Nanobody variants against ClpS

The target is the bacterial protein ClpS: MAAPEELHHMKMPTRLGGPVETPDVQDLESTDIAVAPPWMTILHNCDCHTFEEVVKQLMKAIGCSEERGWELAWQVHNTGKAVVKVAPEAECVRVGNILAAIGLIVTVTQS

The starting nanobody, numbered sequentially along its chain, is: QWQLVESGGGLVQAGGSLRLSCTASGFTFSDLIFGWYRQTAGNEREWVALITTRGLAVYADSVKGRFTISRDNAKNTVYLQMNSLKPEDTAVYYCTAAIFRYNSGMKSYWGQGTPVTVSS

Predicted starting complex, target first:
Amino acid sequence: MAAPEELHHMKMPTRLGGPVETPDVQDLESTDIAVAPPWMTILHNCDCHTFEEVVKQLMKAIGCSEERGWELAWQVHNTGKAVVKVAPEAECVRVGNILAAIGLIVTVTQS
Amino acid sequence: QWQLVESGGGLVQAGGSLRLSCTASGFTFSDLIFGWYRQTAGNEREWVALITTRGLAVYADSVKGRFTISRDNAKNTVYLQMNSLKPEDTAVYYCTAAIFRYNSGMKSYWGQGTPVTVSS
Repeated sequence: MAAPEELHHMKMPTRLGGPVETPDVQDLESTDIAVAPPWMTILHNCDCHTFEEVVKQLMKAIGCSEERGWELAWQVHNTGKAVVKVAPEAECVRVGNILAAIGLIVTVTQS
Repeated sequence: QWQLVESGGGLVQAGGSLRLSCTASGFTFSDLIFGWYRQTAGNEREWVALITTRGLAVYADSVKGRFTISRDNAKNTVYLQMNSLKPEDTAVYYCTAAIFRYNSGMKSYWGQGTPVTVSS
């Protein structure tokens, strides 16, 4: 029986971008010419906050419902991390800064 | 010492129902957040549901409308009512609990599992 319980450190892995050149359906996109891979904000597990603190900060950072915040916090707790935002870089950085403001461990990386 | 003990698993025909129980001891029950996971042979554990200390229930999409998680603080027990069961619900079901303690962060605790088989 092994559950992943150890992810204590924030890292910024910036070299794993999306591998595709013409990826994916773009119906969120502005142009057909090129589609850069989106960025991700990844929340990592820590032992520094209650579930309720994490959920409230997620609601502030990404505007999600309380139920979605709990789903994400639970995923982080039980699997070590969760992608909480997929967006252009500036938005992912904004989300990451809000989460980090209370000491949550986040990374922002290109998918 | 904490302990989580699952019960209520068994064999049931598709379309049937089962109620799983998870009894917790060794902690203040009202401080626990509970969840259910399931695991089929050869696969990773799949999250099924959670229930917060305040009783907010959250479900995986695959079980919404069919499963209900609840808690009875007087009996120190969490339930998973599983209705309209399908063969793909066949799995070992695990109860899990989390406590957030001072300076310890979030920790999860797991039961031993109760098998559920849904025959077609």

Every structure and binding effect here is computed rather than measured.

We begin with L50R in the nanobody's CDR2, and the modelled interaction gets weaker. In the parent, meaning our best design so far, L50 rests against the target's W70 and W74. With arginine, no reliable pose emerges. A long, charged side chain probably makes a poor substitute for leucine against those rings.

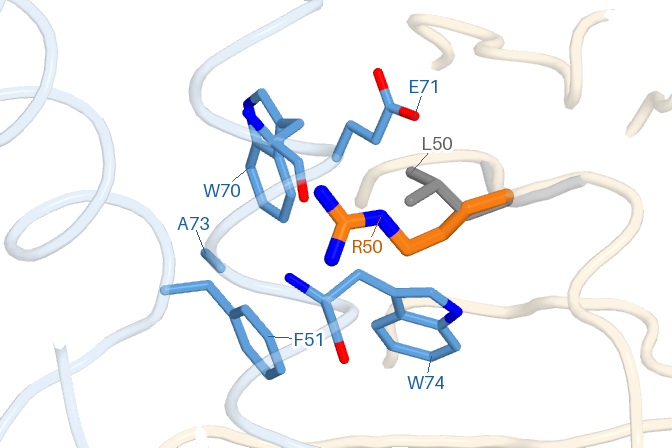
L50R is overlaid on the parent's pose, with the old side chain gray, the new one orange, and target residues F51, W70, E71, A73 and W74 blue. Each close-up shows one of several predicted models, with close polar atoms joined by dashes; the text counts only contacts that most of the models share.

Next comes I33Y in CDR1, which also weakens the modelled interaction. The isoleucine nestles among the target's F51, W70 and W74, whereas this candidate cannot be placed with confidence. Aromatic neighbours might seem to invite tyrosine, but there may be too little room for it.

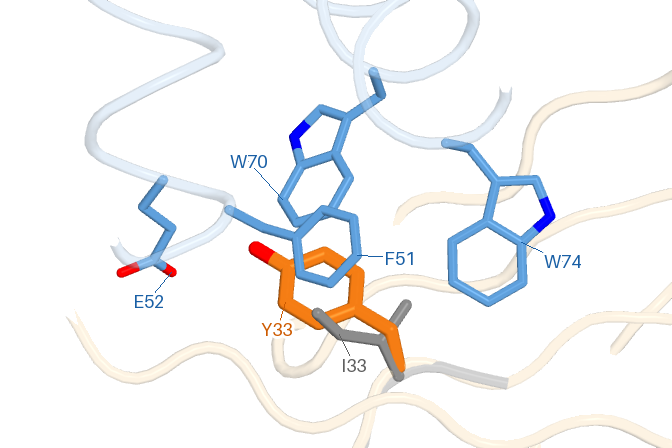
I33Y is laid onto the parent's pose beside target residues F51, E52, W70 and W74.

With K107Y in CDR3, the modelled interaction is again weaker. The lysine only grazes the target's H77, and the candidate's placement is uncertain, so the contacts do not explain the loss.

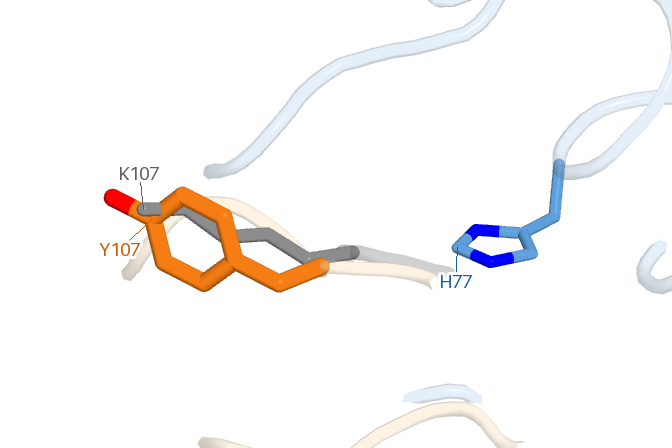
K107Y appears on the parent's pose near the target's H77.

Now take N103W, also in CDR3: the modelled interaction becomes far stronger. The asparagine hardly reaches the target's D47. Tryptophan lies against target residues L43, N45, C46, H49, T50, F51, V54, A73, V76 and L104, and donates a hydrogen bond to the backbone of A73. Its own backbone bonds to the target's H77 and to the backbone of H49.

Nearby, the nanobody's F100 gains a backbone hydrogen bond with target F51, while its S104 meets target D47 and bonds to the backbone of C48. The likely reading is that the indole fills a largely hydrophobic pocket and anchors the loop. This candidate becomes the parent.

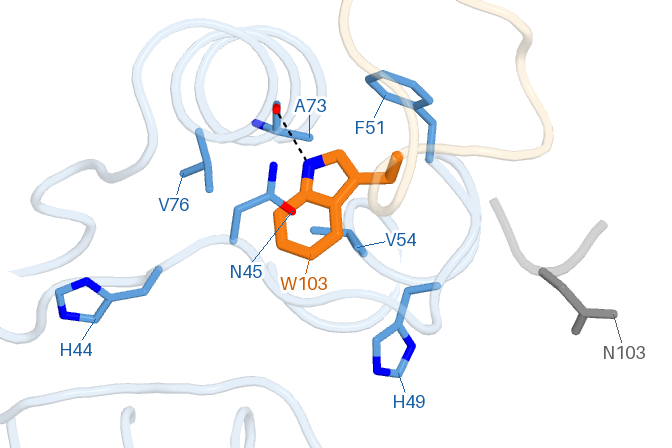
N103W is shown in the candidate's pose among target residues H44, N45, H49, F51, V54, A73 and V76.

On that background, L50H makes the modelled interaction much weaker. Leucine's contacts with the target's W70 and W74 give way to an uncertain pose. Histidine has a ring, but it is presumably too polar, or the wrong shape, for this spot.

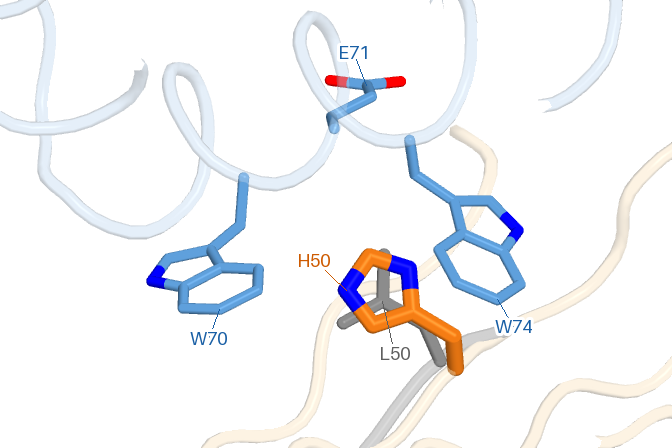
L50H is seen with target residues W70, E71 and W74.

W103S weakens the modelled interaction sharply. Serine keeps no lasting contact with the pocket, and the hydrogen bonds from the nanobody's F100 and S104 to target F51 and C48 disappear. Its M106 picks up target H77, apparently little compensation for an empty pocket.

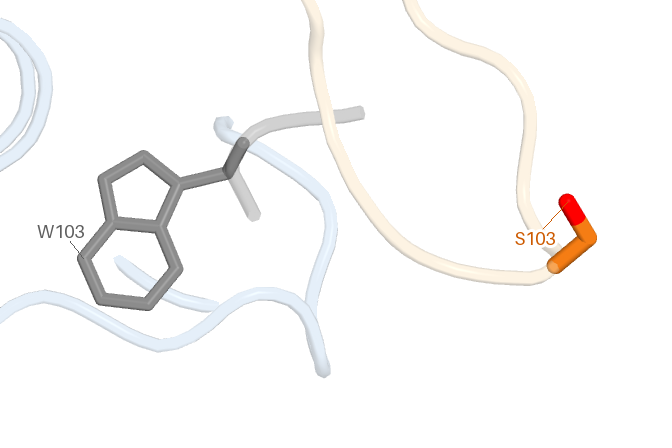
W103S is shown in the candidate's pose, with no target residue near enough to draw.

With W103Y, the modelled interaction comes out weaker. Tyrosine keeps the backbone bonds to target H49 and H77 and still touches T50, F51, V54, A73 and V76. However, it loses target L43, N45, C46 and L104, along with the hydrogen bond to A73. A single ring seems to fill only part of the space.

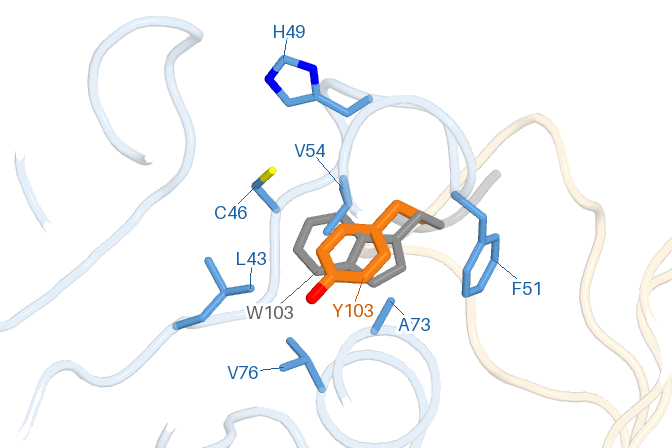
W103Y sits among target residues L43, C46, H49, F51, V54, A73 and V76.

Back in CDR2, V58Y leaves the modelled interaction far weaker. Valine touches the target's E67; tyrosine keeps that contact, reaches W70 and hydrogen-bonds to E66. The nanobody's K64 also gains a salt bridge to target E67. But its L56 loses target E66 and W70, and its S104 loses the bond to target C48. The larger ring may win its contacts by disturbing a better arrangement.

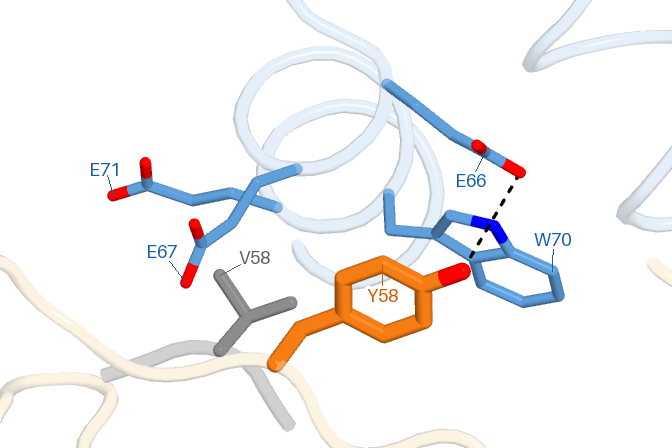
V58Y is drawn with target residues E66, E67, W70 and E71.

For I99R in CDR3, the modelled interaction is essentially unchanged. Either side chain merely brushes the target's F51, which probably explains why the charge is tolerated. We keep isoleucine.

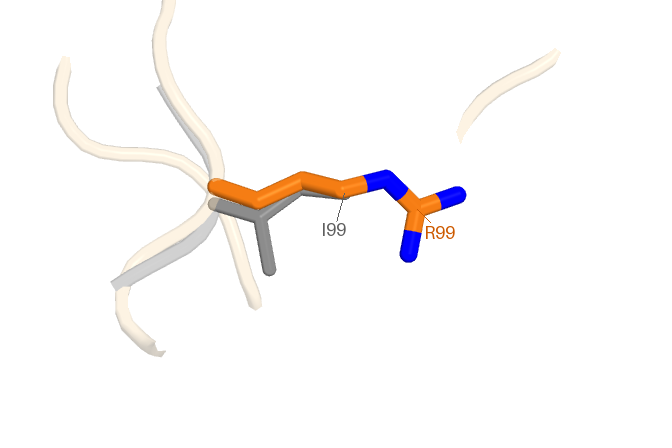
I99R is shown with no target residue within drawing range.

Reversing a charge with R101E weakens the modelled interaction. Arginine only skims the target's H49 and T50, and glutamate holds no steady contact, yet the pose shifts. The nanobody's R54 gains a salt bridge to target E66, its A98 leaves target F51 and H77, and its F100 trades the backbone bond with target F51 for contact with H49 and T50. A residue with little direct contact may still influence how the loop sits.

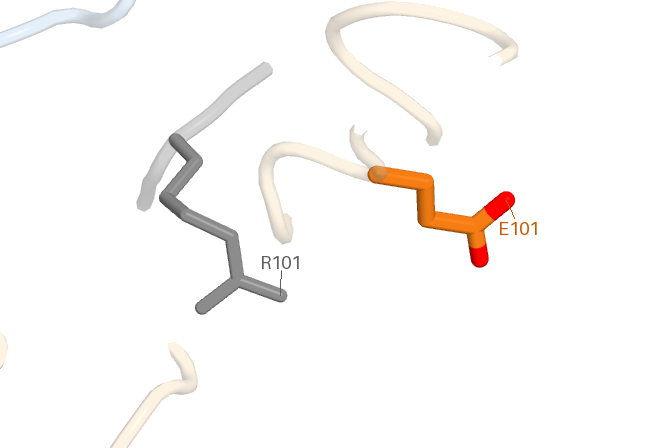
R101E appears in the candidate's pose, with no target residue close enough to include.

A98G in CDR3 gives a much weaker modelled interaction. Alanine tucks against the target's F51, W74 and H77, and with glycine there is no dependable pose. Removing that methyl group could both leave a gap and loosen the backbone.

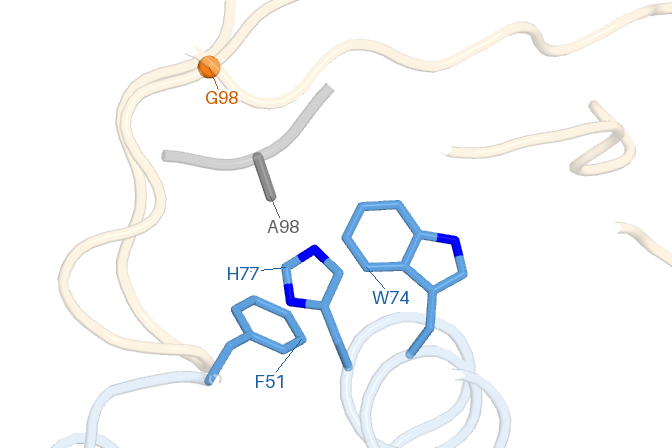
A98G is seen beside target residues F51, W74 and H77.

With F100E in CDR3, the modelled interaction gets stronger. Glutamate preserves phenylalanine's backbone bond with the target's F51, adds contact with F51 and E52, and hydrogen-bonds to the backbone of E52. That brings like charges close together, and the nanobody's Y37 stops resting on target N78, but the new contacts appear to outweigh those costs. The parent now carries F100E/N103W.

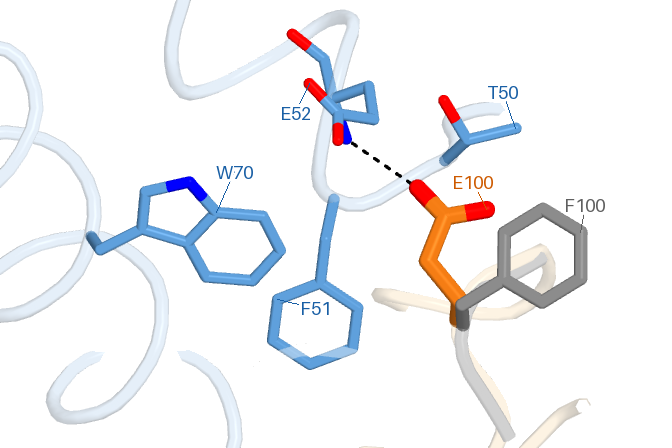
F100E is shown with target residues T50, F51, E52 and W70.

Turning to G35K in CDR1, we find the modelled interaction far weaker. Glycine scarcely meets the target's W74, while lysine presses against it. Despite some gains elsewhere, the nanobody's I33 loses target F51 and W74, and its Y37 loses a hydrogen bond to W74. This looks like crowding where the interface needs space.

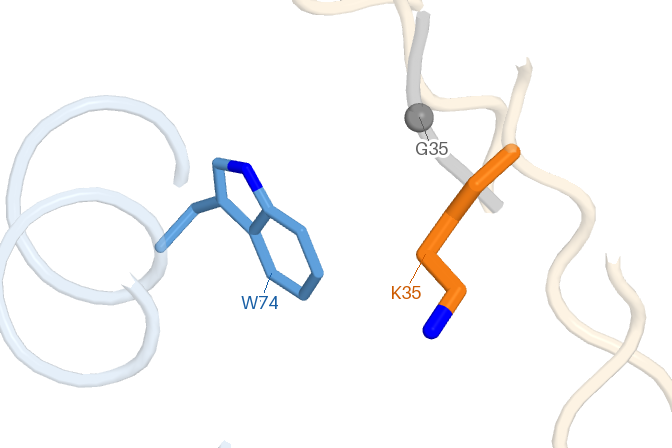
G35K is drawn next to the target's W74.

E100M makes the modelled interaction weaker. Methionine retains the backbone bond with target F51 and touches E52 and W70, but lacks glutamate's hydrogen bond to the E52 backbone. Phenylalanine lacks it too, suggesting that this bond matters more here than hydrophobic surface.

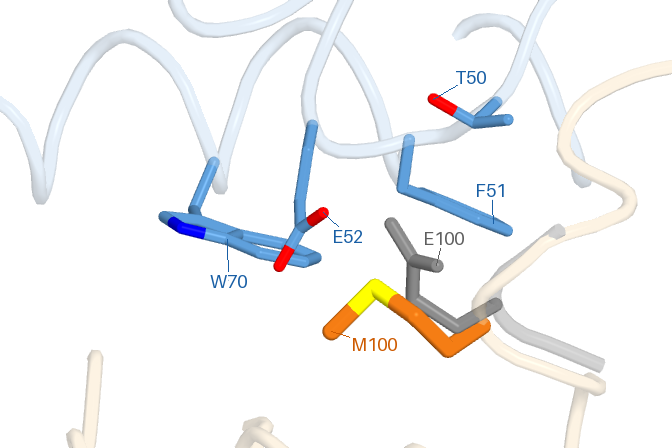
E100M appears alongside target residues T50, F51, E52 and W70.

The modelled interaction also weakens with W103M. Methionine still reaches the target's F51, V54, A73 and V76, but gives up the rest of tryptophan's packing and the hydrogen bond to A73. The nanobody's E100 also loses its backbone bond with target F51. Hydrophobicity alone seems insufficient without the indole's size and shape.

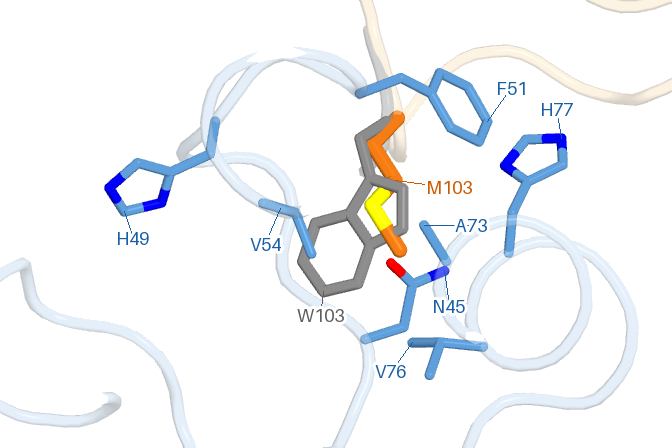
W103M is shown among target residues N45, H49, F51, V54, A73, V76 and H77.

One position earlier, Y102R leaves the modelled interaction about where it was. Both residues make only glancing contact with the target's H49, F51 and H77, so there is probably little to gain or lose. The parent keeps tyrosine.

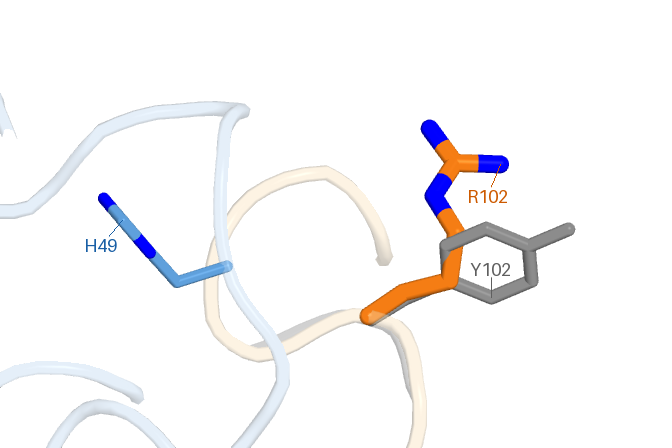
Y102R is seen near the target's H49.

With L50D, the modelled interaction becomes far weaker. No trustworthy pose remains once aspartate replaces the leucine lying against target W70 and W74. Taken with arginine and histidine, this suggests that the patch favors a nonpolar partner.

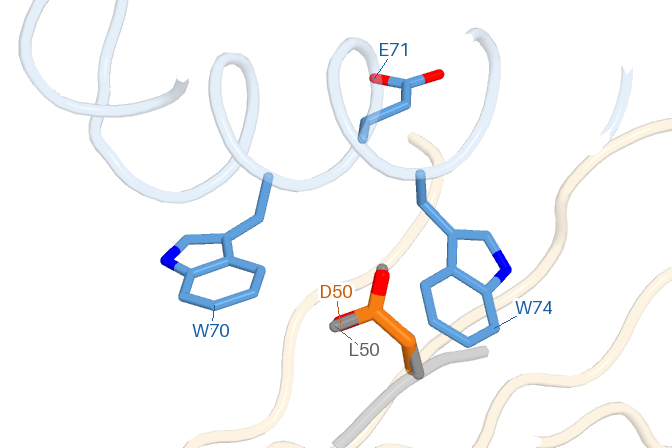
L50D is drawn with target residues W70, E71 and W74.

We return to K107Y, now on the F100E/N103W parent, and the modelled interaction gets stronger. Tyrosine, like lysine, only grazes target H77, so the visible changes lie elsewhere. The backbones of the nanobody's W103 and G105 gain hydrogen bonds to target N45, and its Y37 settles against target N78 again. Meanwhile, its T96, W103 and S104 lose packing with target W74, A73 and C46, respectively.

The benefit may come from a subtle reseating of CDR3. Since the same mutation is unfavorable in the starting design, it appears to depend on the background. This time we carry it forward.

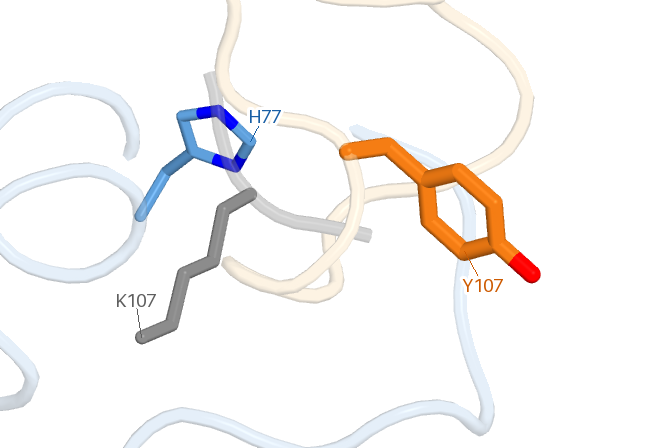
K107Y is shown beside the target's H77.

From there, Y107R weakens the modelled interaction. Contact with target H77 stays marginal, but several surrounding changes reverse. The nanobody's T96 and W103 regain target W74 and A73, while its Y37 loses packing with target N78 and its W103 loses the bond to target N45. That again suggests an indirect effect, and tyrosine stays.

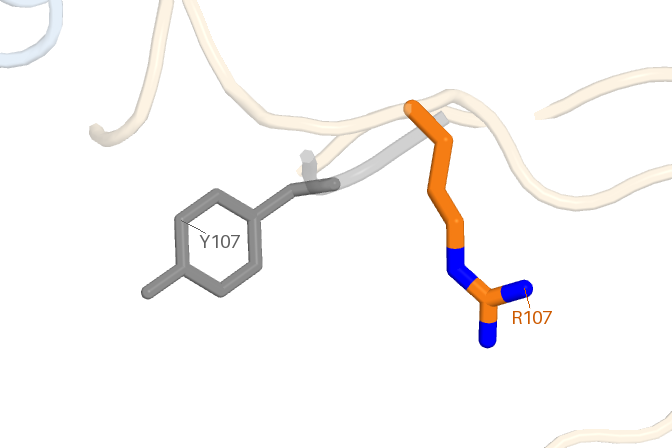
Y107R is pictured with no target residue near enough to draw.

The best design overall is F100E/N103W/K107Y, with a confidently predicted interface and a modelled interaction far stronger than at the start: QWQLVESGGGLVQAGGSLRLSCTASGFTFSDLIFGWYRQTAGNEREWVALITTRGLAVYADSVKGRFTISRDNAKNTVYLQMNSLKPEDTAVYYCTAAIERYWSGMYSYWGQGTPVTVSS

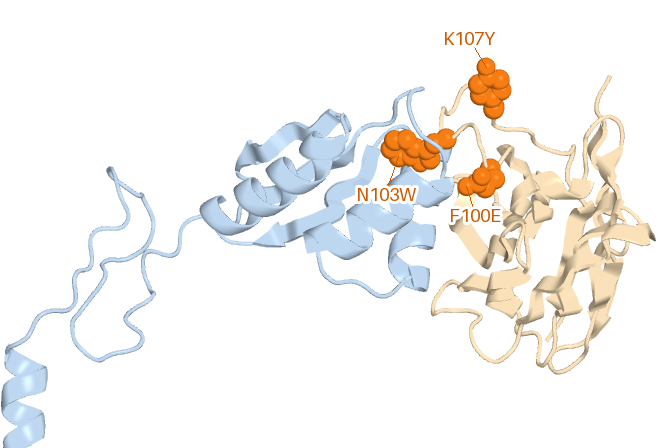
The final complex shows ClpS in pale blue and the nanobody in pale orange, with the F100E/N103W/K107Y side chains as orange spheres.

So what does ClpS want from a binder? Above all, the predictions favor tryptophan at nanobody position 103, filling the pocket around target L43, F51, V54, V76 and L104 while bonding to the backbone of A73. At nanobody position 100 they favor glutamate, which can accept a hydrogen bond from the target's E52 backbone. With those in place, they prefer tyrosine at 107, while 99 and 102 tolerate arginine.

Against the target's aromatic surface of F51, W70 and W74, the predictions favor compact nonpolar side chains: the nanobody's I33, L50 and A98, supported by framework residues Y37 and W47. They argue against polar or charged residues at 50, extra bulk at 33, 35 or 58, glutamate at 101, and anything smaller at 98 or 103.